# Shaping a nanobody to an arginine repressor domain

A tyrosine stands on a helix near the start of the target chain, the only aromatic residue in a site made of small and aliphatic side chains, a few amides and a loop bearing a glutamate. The target is an arginine repressor C-terminal domain-containing protein from Leuconostoc, and the binder is a nanobody. All structures and outcomes here come from computation, not from experiment.

Target sequence: MIVNQNDDYFILLESIKDYVLAVQRVKFMVLVRTSNYAGSIVAAHIDELNIPEIVSTLAGINNIMIICQSDSDADIVLQAFKAISE

Starting nanobody: QVQLQESGGGLVQAGGSLRLSCAVSGITFSSYNMYWYRQAPGKQRELVAIIFPPGITVYADSAKGRFTISRDNTKNTVYLQMDNLKPEDTAVYYCNARNRDGEYWGQGTQVTVSS

Co-folded model of the target and the binder:
């Protein structure tokens, strides 16, 4: 049996479903609004995965700024967040 | 040694379908993001589709509604189902695997769509 033991993706998915209220792209950035003071928690889960499209994150209390390498990478990240939230 | 081997390319008439496969060995497949890219002669390589480990998919505008990416972690294989093919889809299609530990490319498979 081949088992993916990288539970970090599933932890991130759950935190997005639980806390992310809105996501929008501005140029090479993706801006995330969260509830329940979860900005740093969600950002920490993103950082743990070292997603290739993401350069860095900066978290506030209920928001996250995600810096991507390009506008197209930011659009990929935006689409992924929307797919998870639906 | 890491290997990504594409297959399923070929010549097809416009409106037809092809299914590309990329068999992966030498990595923990289930932990990698899997990408399909394509490159037509004289053009830059462009993204077609992504599938992340939990099954989340992203598509380029040119692929939406016509192409479907999927993965089978028990067979270490990623697929690209291409329907309603157009001459503009003619390109070499490349499989790409990326995560924090590395990035690997296949050698490509030719897709040719005749009018």
């Amino acid at each position: 049996m081949i088992v993916n033991q990288n539970d970090d993706y599933f932890i991130l998915l759950e935190s997005i479903k639980d806390y992310v209220l809105a996501v929008q792209r501005v140029k090479f950035m993706v801006l995330v609004r969260t509830s329940n003071y979860a900005g740093s928690i969600v950002a920490a889960h993103i950082d743990e995965l070292n997603i290739p499209e993401i350069v860095s994150t900066l978290a506030g209390i209920n928001n996250i700024m995600i810096i991507c390498q390009s506008d197209s990478d930011a659009d990929i990240v935006l689409q992924a967040f929307k797919a998870i939230s639906e | 040694q890491v290997q990504l081997q594409e297959s399923g390319g070929g010549l097809v008439q416009a409106g037809g379908s092809l299914r590309l496969s990329c068999a992966v060995s030498g990595i923990t497949f289930s932990s990698y993001n899997m990408y399909w890219y394509r490159q037509a002669p004289g053009k830059q390589r462009e993204l077609v589709a992504i599938i992340f480990p939990p099954g989340i998919t992203v598509y380029a505008d040119s692929a939406k509604g016509r192409f479907t990416i999927s993965r089978d972690n028990t067979k270490n294989t990623v697929y690209l189902q291409m329907d309603n093919l157009k001459p503009e889809d003619t390109a070499v299609y490349y499989c790409n695997a990326r995560n924090r530990d590395g990035e690997y490319w296949g050698q490509g498979t030719q897709v040719t769509v005749s009018s």

Numbering is sequential along each chain and follows no antibody scheme. Edits always refer to the binder, and target residues are labelled as such.

Initially, the binder's CDR2 spans target Y9 and the helix running through target I76 to I84, while CDR1 and CDR3 reach the target's N50–E53 loop. The starting design serves as the first running best.

## 1. I56A+E103D

I56 in CDR2 rests against target A80 and I84, while E103 in CDR3 has no lasting contact. Think of I56A+E103D as a large downgrade to predicted binding. The variant has no reliable modelled placement. Shortening I56 may cost hydrophobic contact, but the edits' effects cannot be separated.

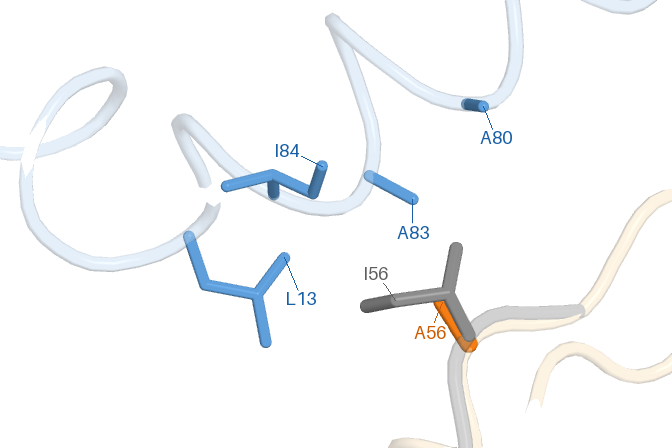
I56A, overlaid on the earlier pose near target A80, A83 and I84, with the old side chain gray, the new one orange and target residues blue. In every panel, a dashed line is a polar contact in that particular model; the description keeps to bonds found in a majority of the models.

## 2. F52D+R100L

F52 in CDR2 grazes target Y9, I76 and A80, and R100 in CDR3 lies against target N50. The variant is predicted to perform far worse than the running best. Its position on the target is uncertain. A carboxylate beside nonpolar surface and target E53 is a plausible liability, though losing the arginine may also matter.

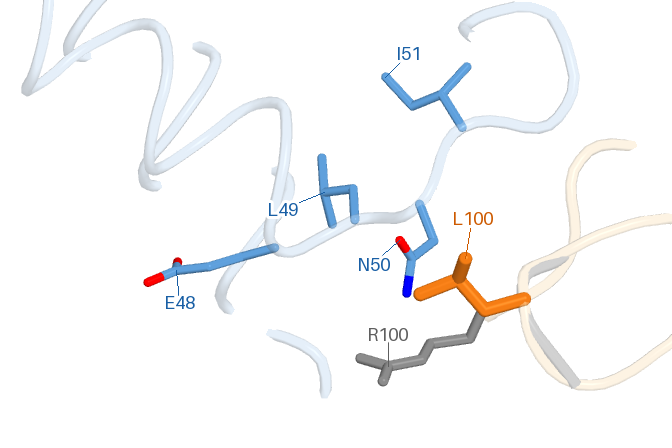
R100L, overlaid on the earlier pose near target L49, N50 and I51.

## 3. P54F+D101G

P54 in CDR2 contacts target Y9 and L13, while D101 in CDR3 has no steady partner. The pair strongly favors predicted binding, and both edits enter the running best.

F54 keeps the proline's contacts and extends to target L49 and I51, whereas G101 remains unengaged. Binder F52 settles against target I51, and N33 trades a hydrogen bond to target Y9 for contact with target P52. The larger ring probably fills a hydrophobic patch, although this variant alone cannot assign the credit.

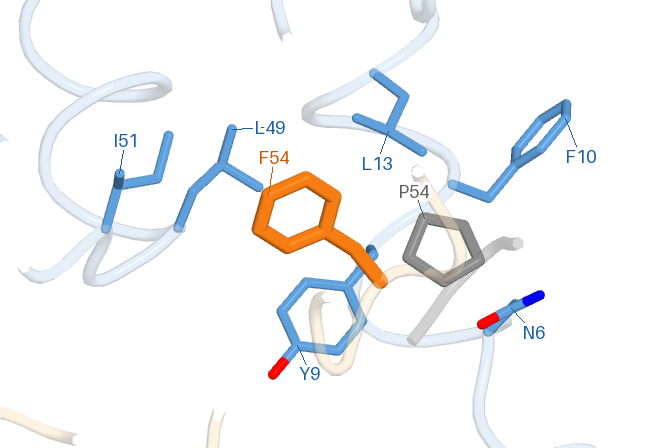
P54F among target Y9, L13, L49 and I51.

## 4. F52Y+Y59F

F52 now meets target I51 and A80, while Y59 in CDR2 only brushes target Q79. Predicted affinity is higher than for the running best, so both edits are kept.

Y52 retains target I51, gives up A80 and hydrogen-bonds to target E53. F59 stays peripheral. The added hydroxyl seems suited to a spot where nonpolar surface borders a carboxylate.

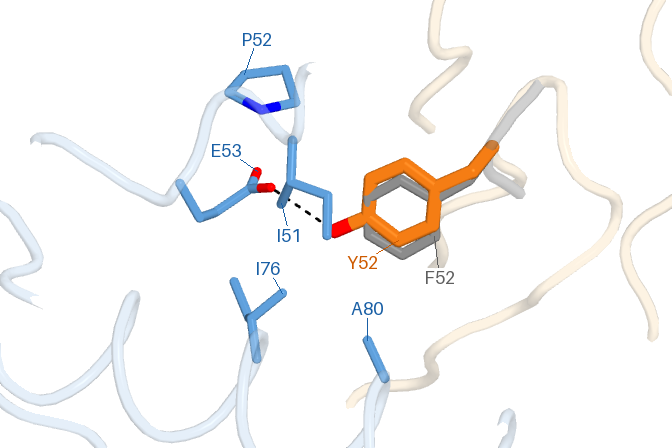
F52Y beside target I51, P52 and E53.

## 5. F59Y

This edit restores the hydroxyl to F59, which skims target Q79. Think of F59Y as neutral for predicted binding; the running best keeps F59. The tyrosine makes the same faint contact, which points to F52Y as the source of the previous gain.

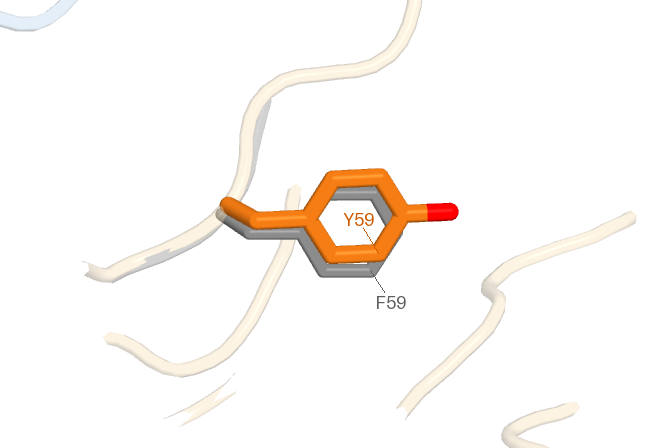
F59Y, with no target residue near enough to be drawn.

## 6. V58M+R100T

V58 in CDR2 sits against target I76, Q79 and A80, and R100 now hydrogen-bonds to target N50. The variant is expected to perform far worse than the running best. No dependable complex emerges. Methionine may crowd the helix, and threonine may fall short of the loop, but neither explanation is tested alone.

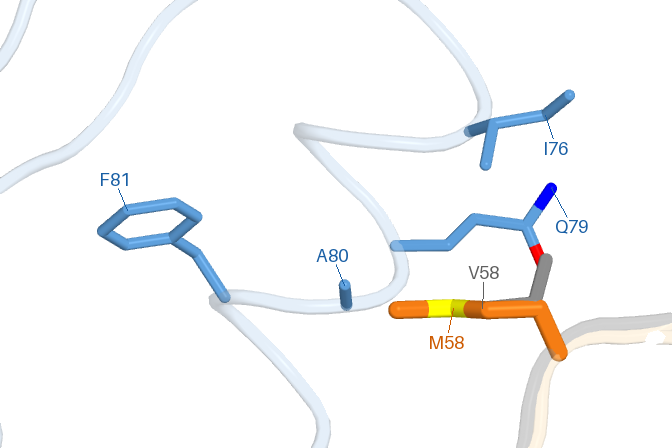
V58M, overlaid on the earlier pose near target I76, Q79 and A80.

## 7. N33I+I56S

N33 in CDR1 touches target P52, while I56 covers target A80, A83 and I84. Together the edits strongly disfavor predicted binding.

I33 still meets target P52. S56 touches target A80 and hydrogen-bonds to its backbone, but leaves A83 and I84. Binder Y52 and F54 pick up target A80 and I84, respectively. A polar group may suit this nonpolar helix face poorly, though the bulkier I33 could also be responsible.

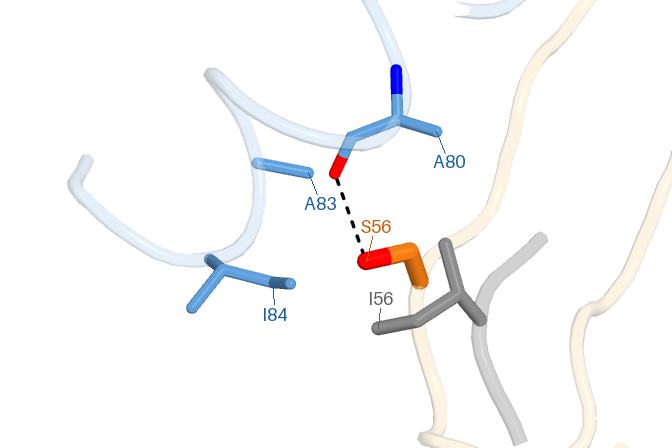
I56S beside target A80, A83 and I84.

## 8. F54Y+I56S

F54 lies among target Y9, L13, L49 and I51, and I56 against target A80, A83 and I84. Predicted affinity falls far below that of the running best. The model finds no trustworthy arrangement. Both edits bring hydroxyls into hydrophobic surroundings, where shedding water is probably costly.

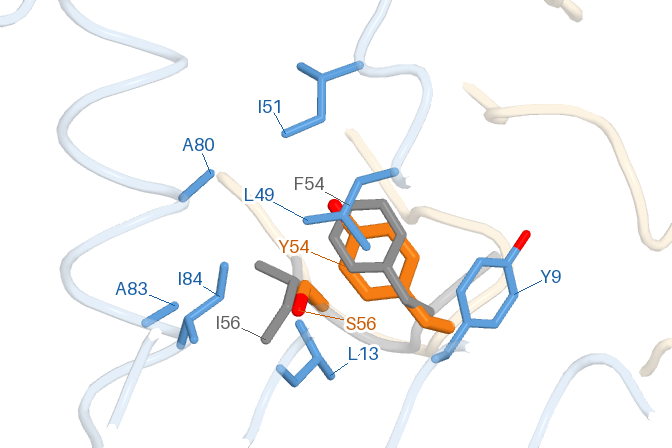
F54Y+I56S, overlaid on the earlier pose near target Y9, L13, L49, I51, A80 and I84.

## 9. Y35Q+F54H

Y35 in CDR1 leans on target E53 and hydrogen-bonds to it, while F54 occupies the patch beside target Y9. Think of Y35Q+F54H as a major downgrade to modelled binding.

The nanobody shifts. Q35 hardly reaches target E53, and H54 touches only target N6 and Y9. Binder Y52 and I56 lose contacts, while R98 and R100 find the target loop's backbone and R98 forms a salt bridge with target D73. These new polar links apparently cannot replace the lost packing.

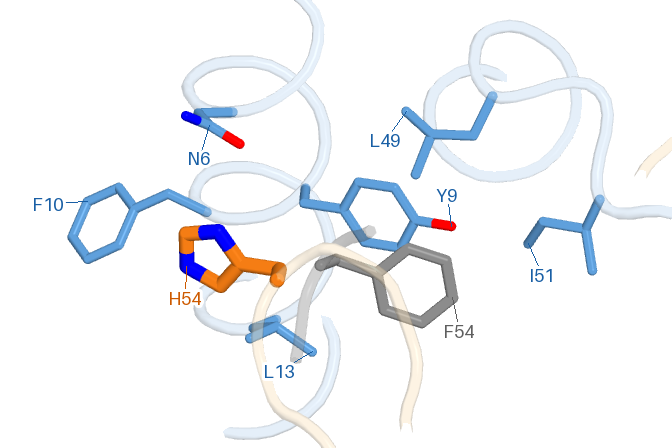
F54H near target N6, Y9, L13, L49 and I51.

## 10. Y52D+I56Y

Y52 links target I51 and E53, and I56 covers the helix around target A80. The variant is predicted to perform far worse than the running best. Its binding mode is unresolved. Aspartate could repel target E53, and tyrosine may be too large at position 56.

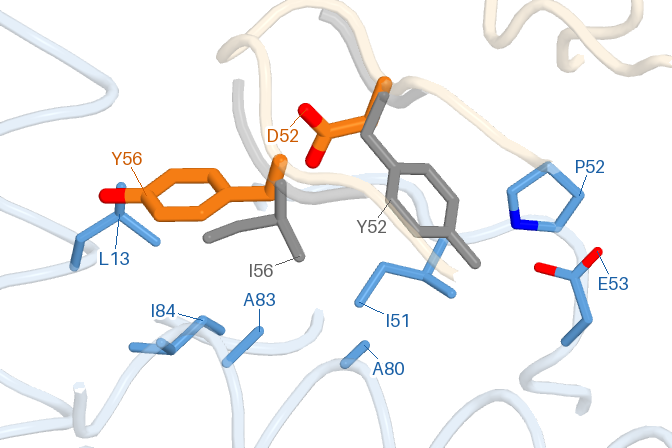
Y52D+I56Y, overlaid on the earlier pose near target I51, E53, A80, A83 and I84.

## 11. I56A+R100S

I56 contacts target A80, A83 and I84, and R100 hydrogen-bonds to target N50. The pair has a roughly neutral influence on predicted binding and is not carried forward.

A56 only grazes the helix and S100 has no steady partner, but binder F54 now reaches target I84. That may compensate, and neither original side chain appears indispensable here. I56A fared much worse in variant 1, with a different companion edit and before F54 was present.

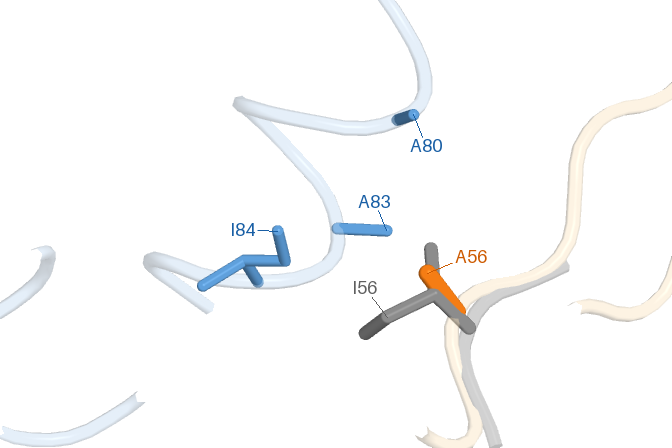
I56A beside target A80, A83 and I84.

## 12. N33T

N33 rests against target P52. With threonine there, predicted affinity is higher, and the variant becomes the running best.

T33 keeps that contact, binder Y52 also reaches target P52, and V58 loses target I76. The contacts do not fully explain the gain. A compact side chain may help Y52 settle against the loop, which the larger isoleucine of variant 7 did not achieve.

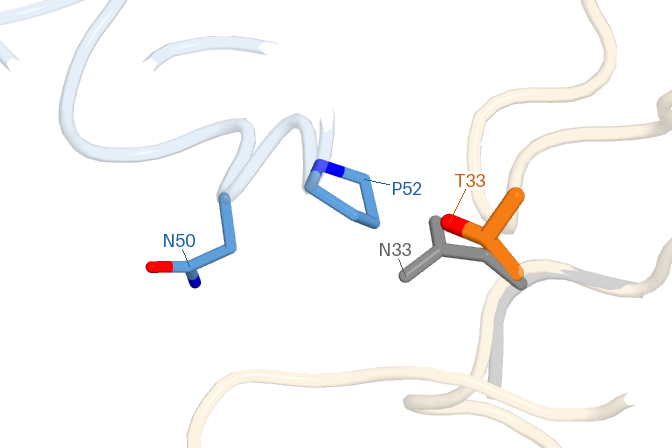
N33T beside target N50 and P52.

## 13. Y52F+F54A

Y52 touches target I51 and P52 and hydrogen-bonds to E53, while F54 spans target Y9, L13, L49 and I51. Think of Y52F+F54A as a steep downgrade to expected binding.

The binder changes position. F52 contacts target I51, E53, I76 and A80 without the hydrogen bond, and A54 reaches only target Y9 and L49. Binder T33 gains a hydrogen bond to target E53, but S30 loses one to target Q5. Removing the hydroxyl and the neighboring ring together probably loosens the fit.

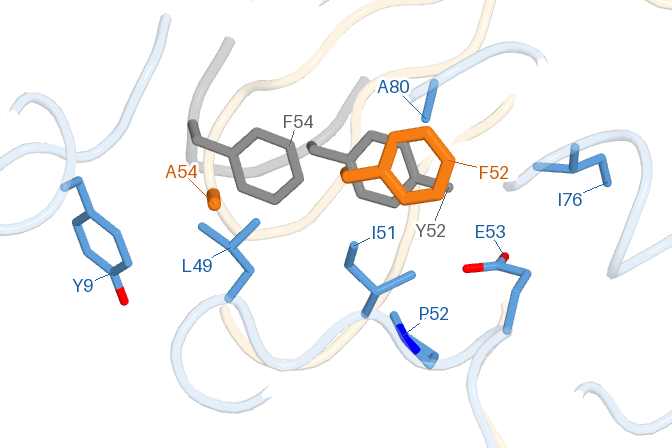
Y52F+F54A near target Y9, L49, I51 and E53.

## 14. F54P

This edit returns F54, on the patch between target Y9 and I51, to the original proline. The variant is predicted to perform far worse than the running best.

P54 retains target Y9 and L13 but misses L49 and I51. Binder S30, T33 and Y52 also lose contacts, though V58 and R100 regain some. This single reversion isolates the value of F54, which probably both fills the patch and steadies its neighbors.

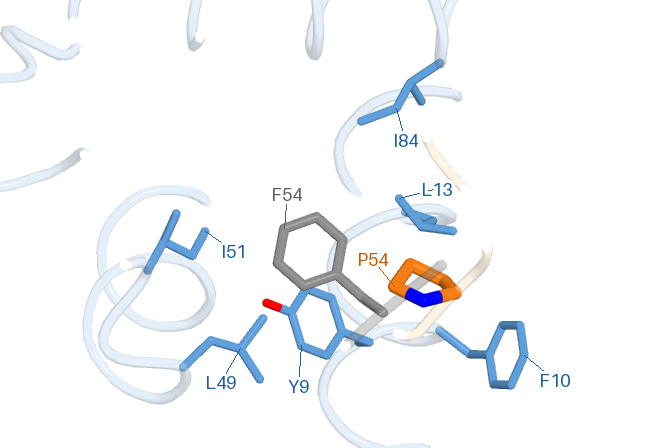
F54P among target Y9, L13, L49 and I51.

## 15. P53A

P53 in CDR2 lies against target Y9. P53A has little influence on predicted binding, and the running best keeps proline. Alanine preserves the contact, while target A80 passes from binder I56 to Y52. A small nonpolar side chain seems sufficient here.

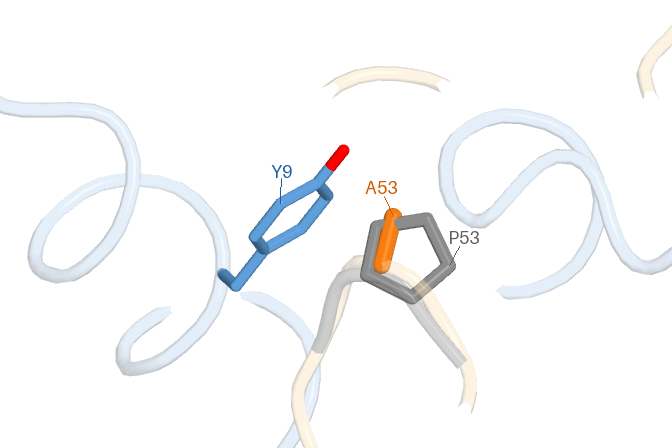
P53A beside target Y9.

## 16. T33M+V58Y

T33 touches target P52, and V58 touches target Q79 and A80. Predicted affinity is far lower than for the running best.

M33 reaches target N50 as well as P52, and Y58 exchanges target A80 for I76. Binder Y52 loses target P52, and S30 loses its hydrogen bond to target Q5. Either larger side chain may disturb the surrounding fit.

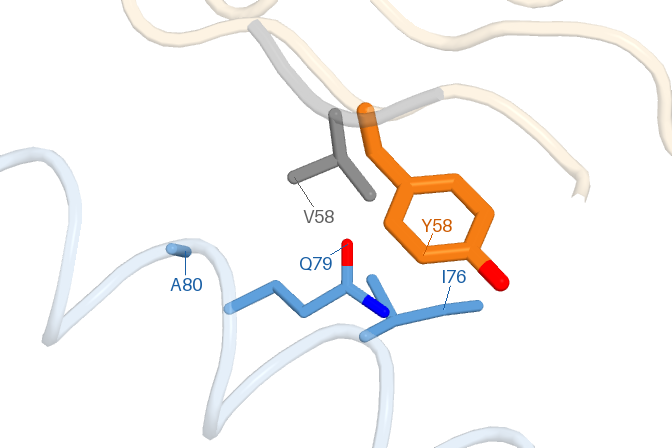
V58Y beside target I76, Q79 and A80.

## What the predictions favor

The best design is variant 12, which carries N33T+F52Y+P54F+Y59F+D101G. Its interface is modelled with confidence, and its predicted binding is far better than that of the start.

Final nanobody: QVQLQESGGGLVQAGGSLRLSCAVSGITFSSYTMYWYRQAPGKQRELVAIIYPFGITVFADSAKGRFTISRDNTKNTVYLQMDNLKPEDTAVYYCNARNRGGEYWGQGTQVTVSS

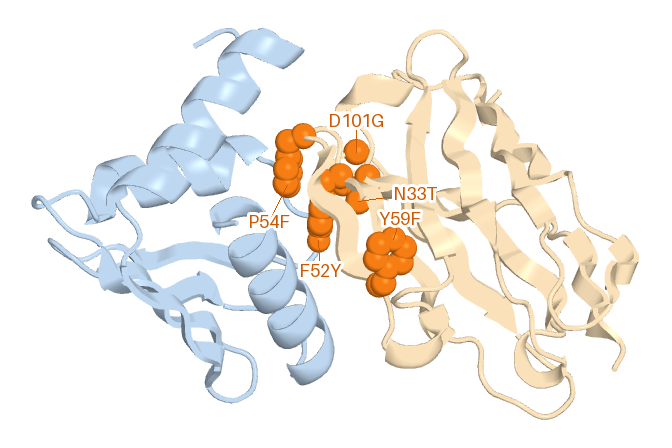
The final complex, with the target pale blue, the binder pale orange and side chains that differ from the start as orange spheres.

The predictions most clearly favor phenylalanine at binder position 54, against target Y9, L13, L49 and I51. At the target's loop, they favor tyrosine at 52, combining contact with I51 and P52 with a hydrogen bond to E53, and a compact threonine at 33. Binder Y35 also bonds to target E53, R98 meets target P52, and S30 bonds to target Q5, though none is tested alone.

Binder L47, I50, I56 and V58 cover the target's I76–I84 helix with aliphatic side chains. Position 53 accepts proline or alanine, position 59 accepts phenylalanine or tyrosine, and alanine at 56 with serine at 100 is tolerated in a design containing F54.

The predictions argue against shrinking position 54. With less certainty, because these edits come in pairs, they also discourage polar groups at 54 and 56, aspartate at 52, and bulky side chains at 33, 56 and 58.